Reshaping a nanobody against a colicin D immunity protein

Our target is a colicin D immunity protein domain-containing protein from Gammaproteobacteria, possibly a single domain of it: MSMVIIDLAKQLTDSSISGKDFTARFFKLWRSERDSGILGRDDKSLGRCLSLMFGLVDSFTDGPKDHPAELTENELKQEISKLLSSYGYI

Our starting binder is a 118-residue nanobody: QLQLVESGGGLVQAGGSLRLSCTASGSAYWMGWFRQGPGKEREFVASILVALGSTYYADSVKGRFTISRDNAKNTLYLQMNSLKSEDTAVYYCAAQVQPIRSEGFDHWGKGTRVTVSS

Here is the predicted structure of the unmutated complex.
């Protein structure tokens, strides 16, 4: 299940989907996994990656920043790409 | 409760340099520096995504100020070069501990005063 989110994040980094579409689908998948009581993680590295990713996605704004802890679409792409690379997914 | 303690403020001549430090008692997702000049609202200066190391700057300081962090000491730095009188302000260390709340920076130090004389 969690690799579906990694595959979605790759689509953002290669510009196959917009930041707005990515974040909407990301939160939908995240809520679905949380609400279904999805099991403890078999892989702690993946779990840490996804936790950091949640923070990046939660920081995304589609318009002008309201506060400095926000990320534009280009900044989100850059941070997601850096995150995926650091964990070996790209 | 995360605690943030700034140091390194002082009087410096225009064109000079100064380095601010902020010791944190714990971890955060974002850390940053803000400042409040005389008669002005508090404004963003620089920030860092702690785990990823990415840095962001206000346009007014880009190229002159550098934010960095020593992970081992839980210490945030602001290197301020080519200082201008407009940089005179109380500088605040700030942090966002949990991004899930989406409330921006919610932990603040007491500030350290920087005065740039012309």
């Amino acid at each position: 299940m969690s690799m579906v989110i990694i595959d979605l994040a790759k689509q953002l980094t290669d510009s196959s989907i917009s930041g707005k579409d990515f974040t909407a689908r990301f939160f939908k998948l995240w809520r679905s996994e949380r609400d279904s009581g999805i099991l403890g993680r078999d892989d702690k590295s993946l779990g840490r990656c996804l936790s950091l990713m949640f923070g990046l996605v939660d920081s995304f704004t589609d318009g002008p920043k309201d506060h400095p802890a926000e990320l534009t679409e280009n900044e989100l792409k850059q941070e997601i790409s850096k995150l995926l690379s650091s964990y070996g997914y790209i | 409760q995360l605690q943030l303690v700034e140091s390194g403020g002082g009087l410096v001549q225009a064109g000079g340099s100064l380095r601010l430090s902020c010791t944190a008692s714990g971890s955060a997702y974002w850390m940053g520096w803000f400042r409040q000049g005389p008669g002005k609202e508090r404004e963003f200066v620089a920030s860092i995504l702690v785990a990823l190391g990415s840095t962001y700057y206000a346009d007014s300081v880009k190229g002159r100020f550098t934010i960095s962090r020593d992970n081992a000491k839980n210490t945030l730095y602001l290197q301020m070069n080519s200082l201008k009188s407009e940089d005179t302000a109380v500088y605040y260390c700030a942090a966002q501990v949990q991004p899930i709340r989406s409330e921006g920076f919610d932990h603040w130090g007491k500030g350290t005063r920087v005065t740039v004389s012309s």

The site combines two helical stretches of the target, one carrying L52, G55 and L56 and the other E75, E79, K82 and L83, with a loop carrying P68, A69 and L71. The nanobody's first binding loop, CDR1, meets the first stretch and the target loop. CDR2 spans both stretches, while CDR3 and two framework phenylalanines gather around target P68.

Residues are numbered sequentially along each chain, without an antibody scheme. Every structure and outcome here is computed rather than measured. Each mutant is built on the best design so far, which we call the incumbent.

1. We begin with Y29F, W30M and Y56H, and this mutant probably binds far less strongly than the starting design. In CDR1, Y29 hydrogen-bonds to the target backbone at L52 and L56, and W30 does so at A69. Binder Y56, at the edge of CDR2, bonds to target E79. The mutant cannot be placed reliably on the target, and with three anchors changed together we cannot single one out.

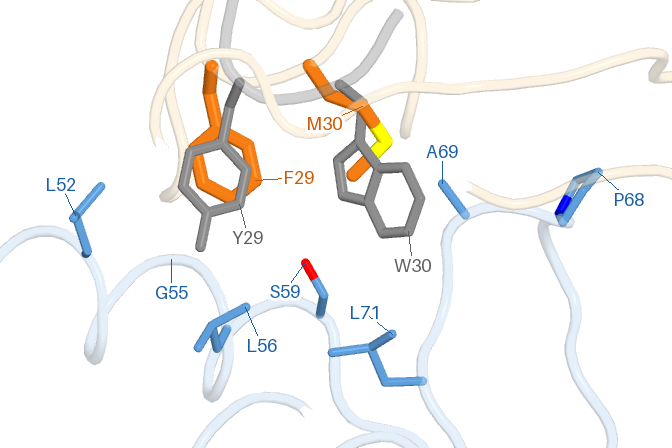
Y29F and W30M near target L52, L56 and A69, with old side chains in gray, new ones in orange and target residues in blue. Dashes in these pictures mark polar contacts in a single prediction; a bond that most other predictions lack is treated as absent in the text.

2. The combination Y56R, S102V and G104L appears severely detrimental to predicted binding. Binder S102 and G104, in CDR3, only graze target H67, whereas binder Y56 rests against target L71 and E75. Arginine might seem suited to the nearby glutamates, but it lacks tyrosine's ring. That loss is a plausible cause, although crowding in CDR3 could also leave the binding geometry unsettled.

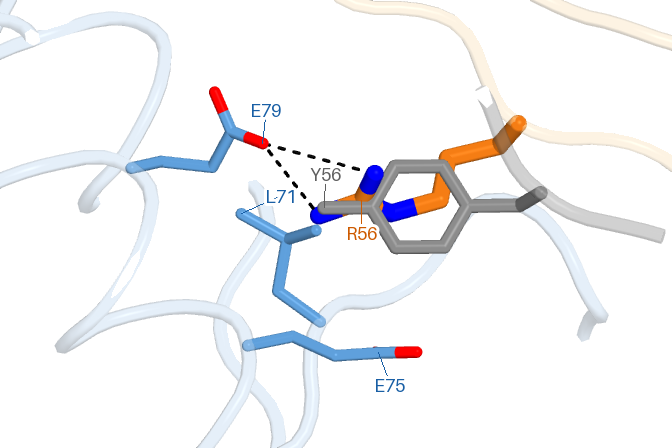
Y56R beside target L71, E75 and E79.

3. With Y29R, Y56T and Q96P, engagement with the target likely fades sharply. Both hydrogen-bonding tyrosines are gone, and proline restricts the CDR3 backbone at a position that only brushes target A69. No dependable complex emerges, so there are no new contacts to examine.

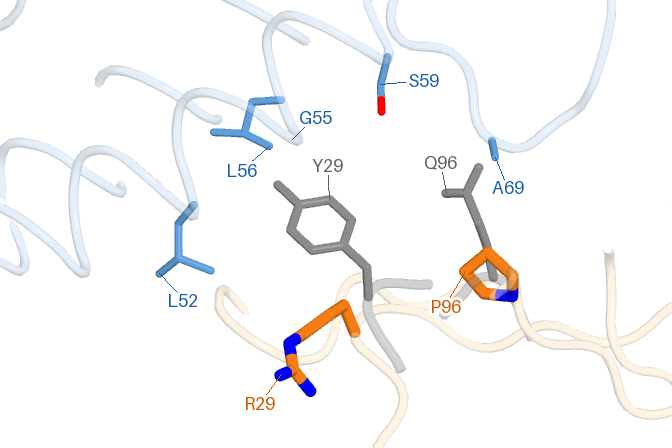
Y29R and Q96P, laid onto the earlier design's pose, near target L52, L56 and A69.

4. When S54F, Q96V and G104Y are introduced into the incumbent, predicted binding declines steeply. Binder S54, in CDR2, hydrogen-bonds to target E79 and K82, which a phenylalanine side chain cannot do. The other two positions hardly reach the target, making S54F the natural suspect, but the mutant's placement is too uncertain to confirm it.

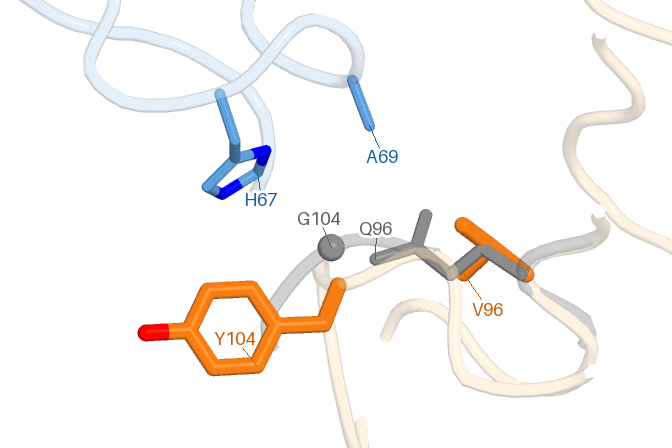
G104Y and Q96V, laid onto the earlier design's pose, near target H67 and A69.

5. The binder with S47D, Y56L and F105M is predicted to underperform the incumbent by a wide margin. Leucine cannot keep the tyrosine's bond to target E79, methionine replaces a ring lying against target P68 and A69, and aspartate brings a charge close to that same proline. Any of these could explain why the mutant finds no clear orientation.

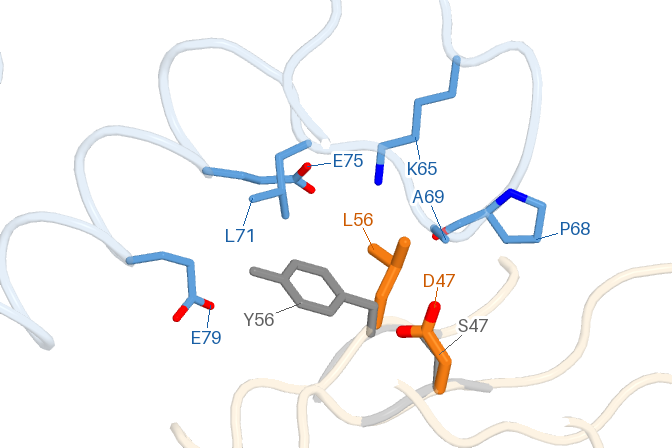
Y56L and S47D, laid onto the earlier design's pose, near target P68, L71, E75 and E79.

6. The single mutant S54R probably binds far less strongly. Serine's short hydroxyl side chain bridges target E79 and K82, and with arginine there the complex is no longer well defined. Arginine could in principle pair with the glutamate, but it may be too long for the space or be repelled by the lysine.

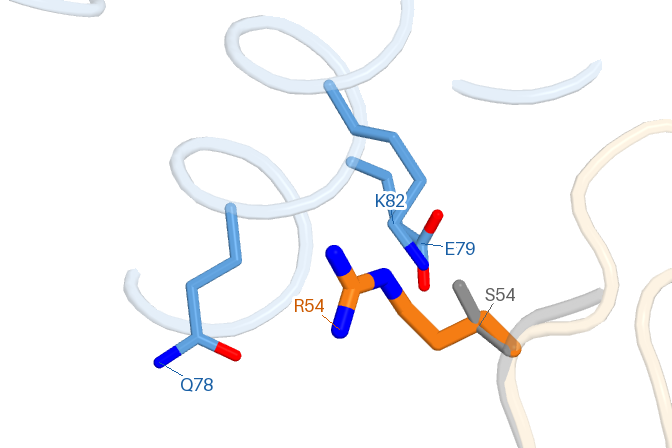
S54R, laid onto the earlier design's pose, beside target Q78, E79 and K82.

7. S102G appears beneficial to predicted binding. Serine and glycine alike only skim target H67, so the interesting changes lie elsewhere. Binder R101 gains a salt bridge to target D58 and contact with target F27, while binder W30 moves its hydrogen bond from the target's A69 backbone to its S59. Glycine's flexibility may let CDR3 settle differently. This mutant becomes the incumbent.

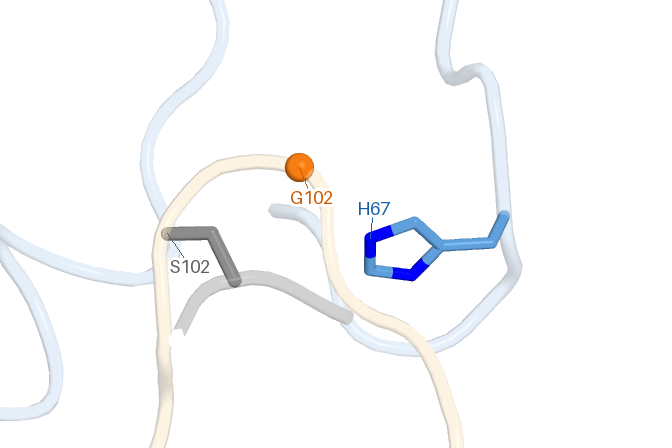
S102G near target H67, with the old binder laid onto the new pose.

8. With W30Y, S54R and R101G, engagement likely fades a great deal. The edits replace the tryptophan bonded to target S59, the serine bridging target E79 and K82, and the arginine paired with target D58. No trustworthy arrangement takes their place. S54R was damaging alone and may be enough to account for this.

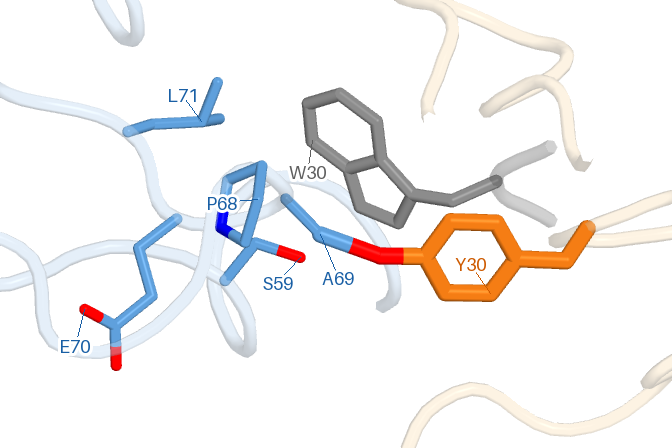
W30Y near target S59, A69 and L71.

9. When R101L and G104R enter the incumbent, modelled binding declines. Binder R101 pairs with target D58 and bonds to the target backbone at V57 and F60, whereas leucine makes no lasting contact. The new binder R104 takes over the salt bridge and lies against target H67 and A69. Supplying that charge pair from another position apparently does not make up for the other changes.

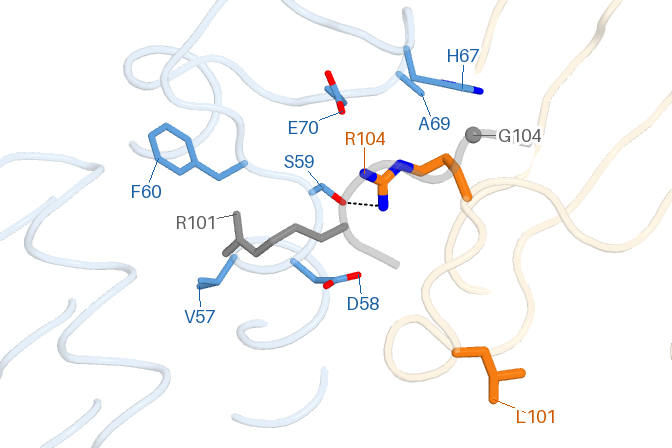
G104R and R101L near target V57, D58, F60 and H67.

10. The binder with Y29F and I100R is predicted to outbind the incumbent. Without the hydroxyl, binder F29 gives up the backbone hydrogen bonds, yet its ring stays against target G55 and L56. Binder R100, like the isoleucine before it, scarcely reaches target D58. Elsewhere, binder L49 gains contact with target L56, and binder R101 loses its salt bridge and its contact with target F27. These contacts do not readily explain the gain, and neither edit can be credited alone. Both are carried forward.

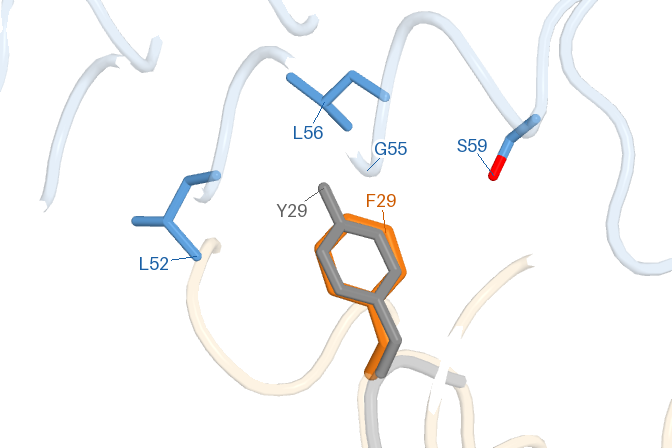
Y29F beside target L52, G55, L56 and S59.

11. The W30R mutant probably binds about as strongly as the incumbent. Arginine keeps the hydrogen bond to target S59 and adds one to the backbone of target A69, but loses tryptophan's contact with target L71. The binder also shifts, trading some neighbouring contacts for others. Gains and losses seem to cancel, and the incumbent stays.

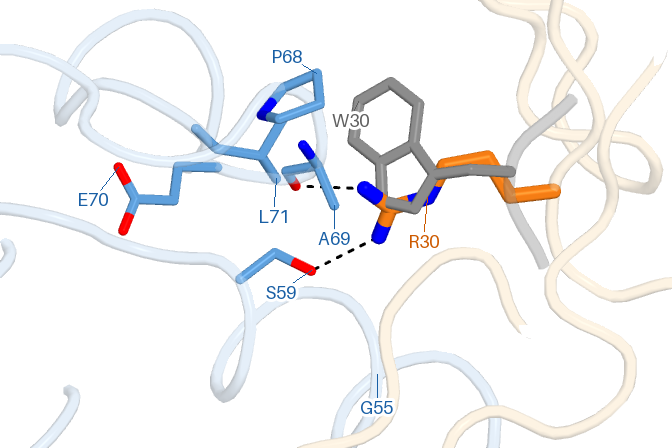
W30R near target S59, A69 and L71.

12. Together, L52D and R101V appear strongly detrimental to computed binding. Binder L52, in CDR2, nestles against target L56 and L83, a greasy patch where burying aspartate should be costly. Valine, meanwhile, cannot reproduce arginine's long polar reach toward the target backbone at V57 and F60. With the mutant's position unresolved, both explanations remain inferences.

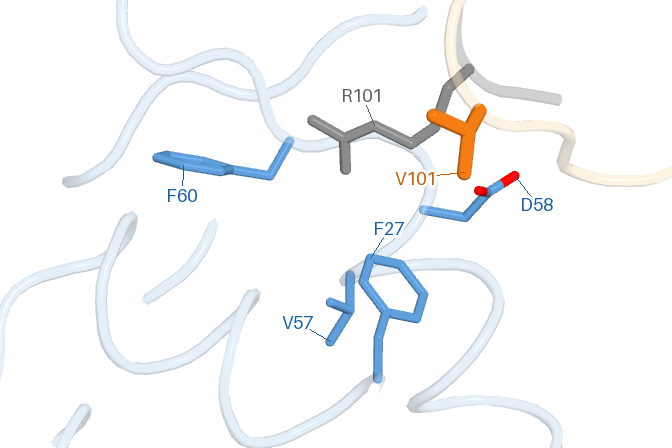
R101V near target F27, V57, D58 and F60.

13. With Y56K, Q96W and R101I, engagement likely falls away sharply. Lysine offers charge to target E75 and E79, but no ring to lay against target L71. The other edits add bulk near target A69 and remove the arginine beside target D58, and no convincing complex forms. Every replacement of binder Y56 so far has fared badly, though always alongside other edits.

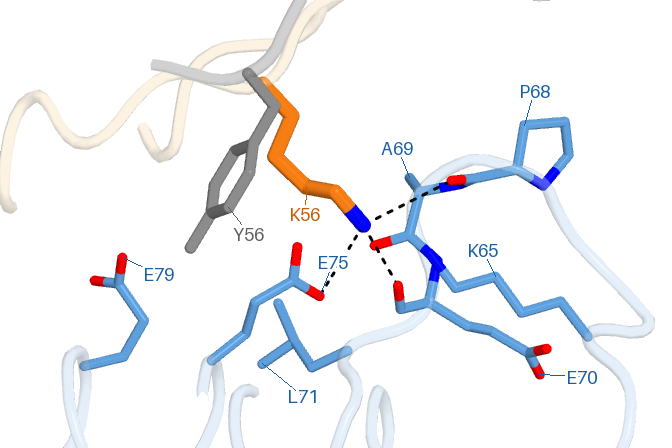
Y56K near target L71, E75 and E79.

14. When L52H, Q96W and F105M are introduced, expected binding drops greatly. Histidine puts a polar ring where leucine meets target L56 and L83, while the two CDR3 edits reshape the surface facing target P68 and A69. A poorer hydrophobic fit is a reasonable guess, but the new contacts cannot be established.

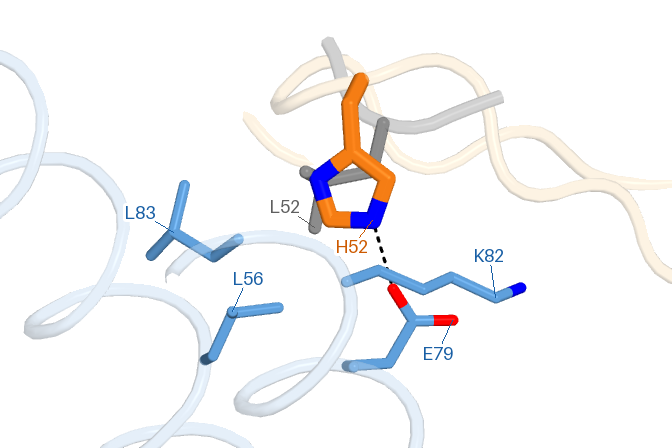
L52H near target L56, E79, K82 and L83.

15. The binder with W30R, V97A and R101S is expected to outbind the incumbent. Binder R30 again bonds to the target's S59 and A69 backbone. Binder position 97 has no persistent contact before or after, and S101 gives up arginine's hold on target V57, D58 and F60. Among other adjustments, binder F29 gains contact with target L52, and binder P99 moves from target G55 to S51. Since W30R alone was neutral, the CDR3 edits probably contribute, perhaps by resettling the loop. All three pass into the new incumbent.

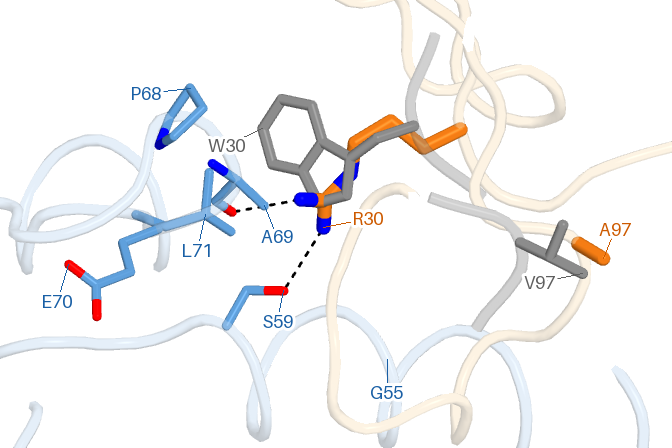
W30R and V97A, with target G55, S59, A69 and L71.

16. The F29I mutant probably binds far less strongly. Binder F29 lies against target L52 and G55, where glycine leaves a flat stretch of helix exposed, and with isoleucine the binder has no reliable placement. Tyrosine and phenylalanine both fit here, which suggests that the surface needs a flat ring and that hydrophobicity alone is not enough.

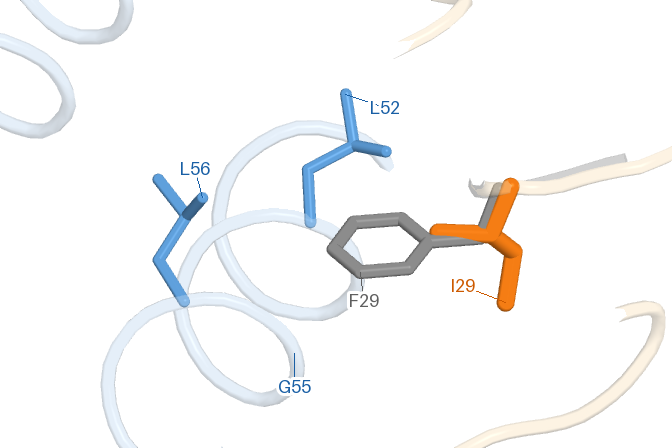
F29I, laid onto the earlier design's pose, beside target L52, G55 and L56.

The best design overall is mutant 15, which carries Y29F, W30R, V97A, I100R, R101S and S102G. Its interface is confidently modelled, and it is predicted to bind far better than the start: QLQLVESGGGLVQAGGSLRLSCTASGSAFRMGWFRQGPGKEREFVASILVALGSTYYADSVKGRFTISRDNAKNTLYLQMNSLKSEDTAVYYCAAQAQPRSGEGFDHWGKGTRVTVSS

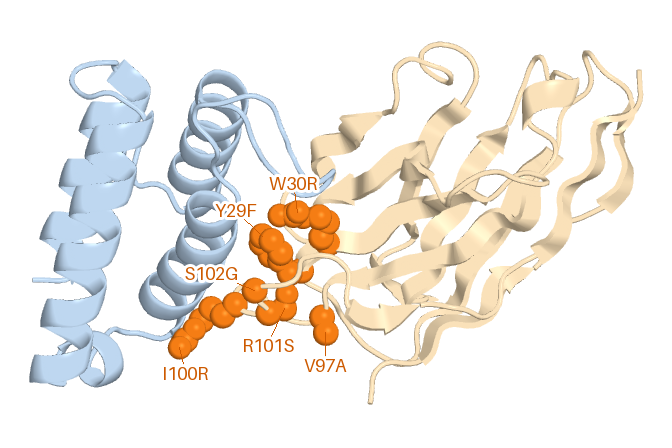
The whole final complex, with the target in pale blue, the binder in pale orange and side chains that differ from the start as orange spheres.

So what does this target want? The predictions favor an aromatic ring at binder position 29, over target G55, and a hydrogen-bond donor, arginine or tryptophan, at binder position 30, facing target S59 and A69. They favor a small polar serine at binder position 54, between target E79 and K82. On the weaker evidence of combined edits, they favor keeping binder L52 against target L56 and L83, and binder Y56 against target L71, E75 and E79. Binder F34, F44, L49, A51 and P99 supply further nonpolar contacts but were never varied.

In CDR3, the predictions favor glycine at 102, and binder R100 ends up against target F54, while a salt bridge to target D58 looks dispensable. The clearest things to avoid are isoleucine at binder position 29 and arginine at 54. Less certainly, the predictions also discourage other bulky residues at 54, polar residues at 52 and any loss of the tyrosine at 56.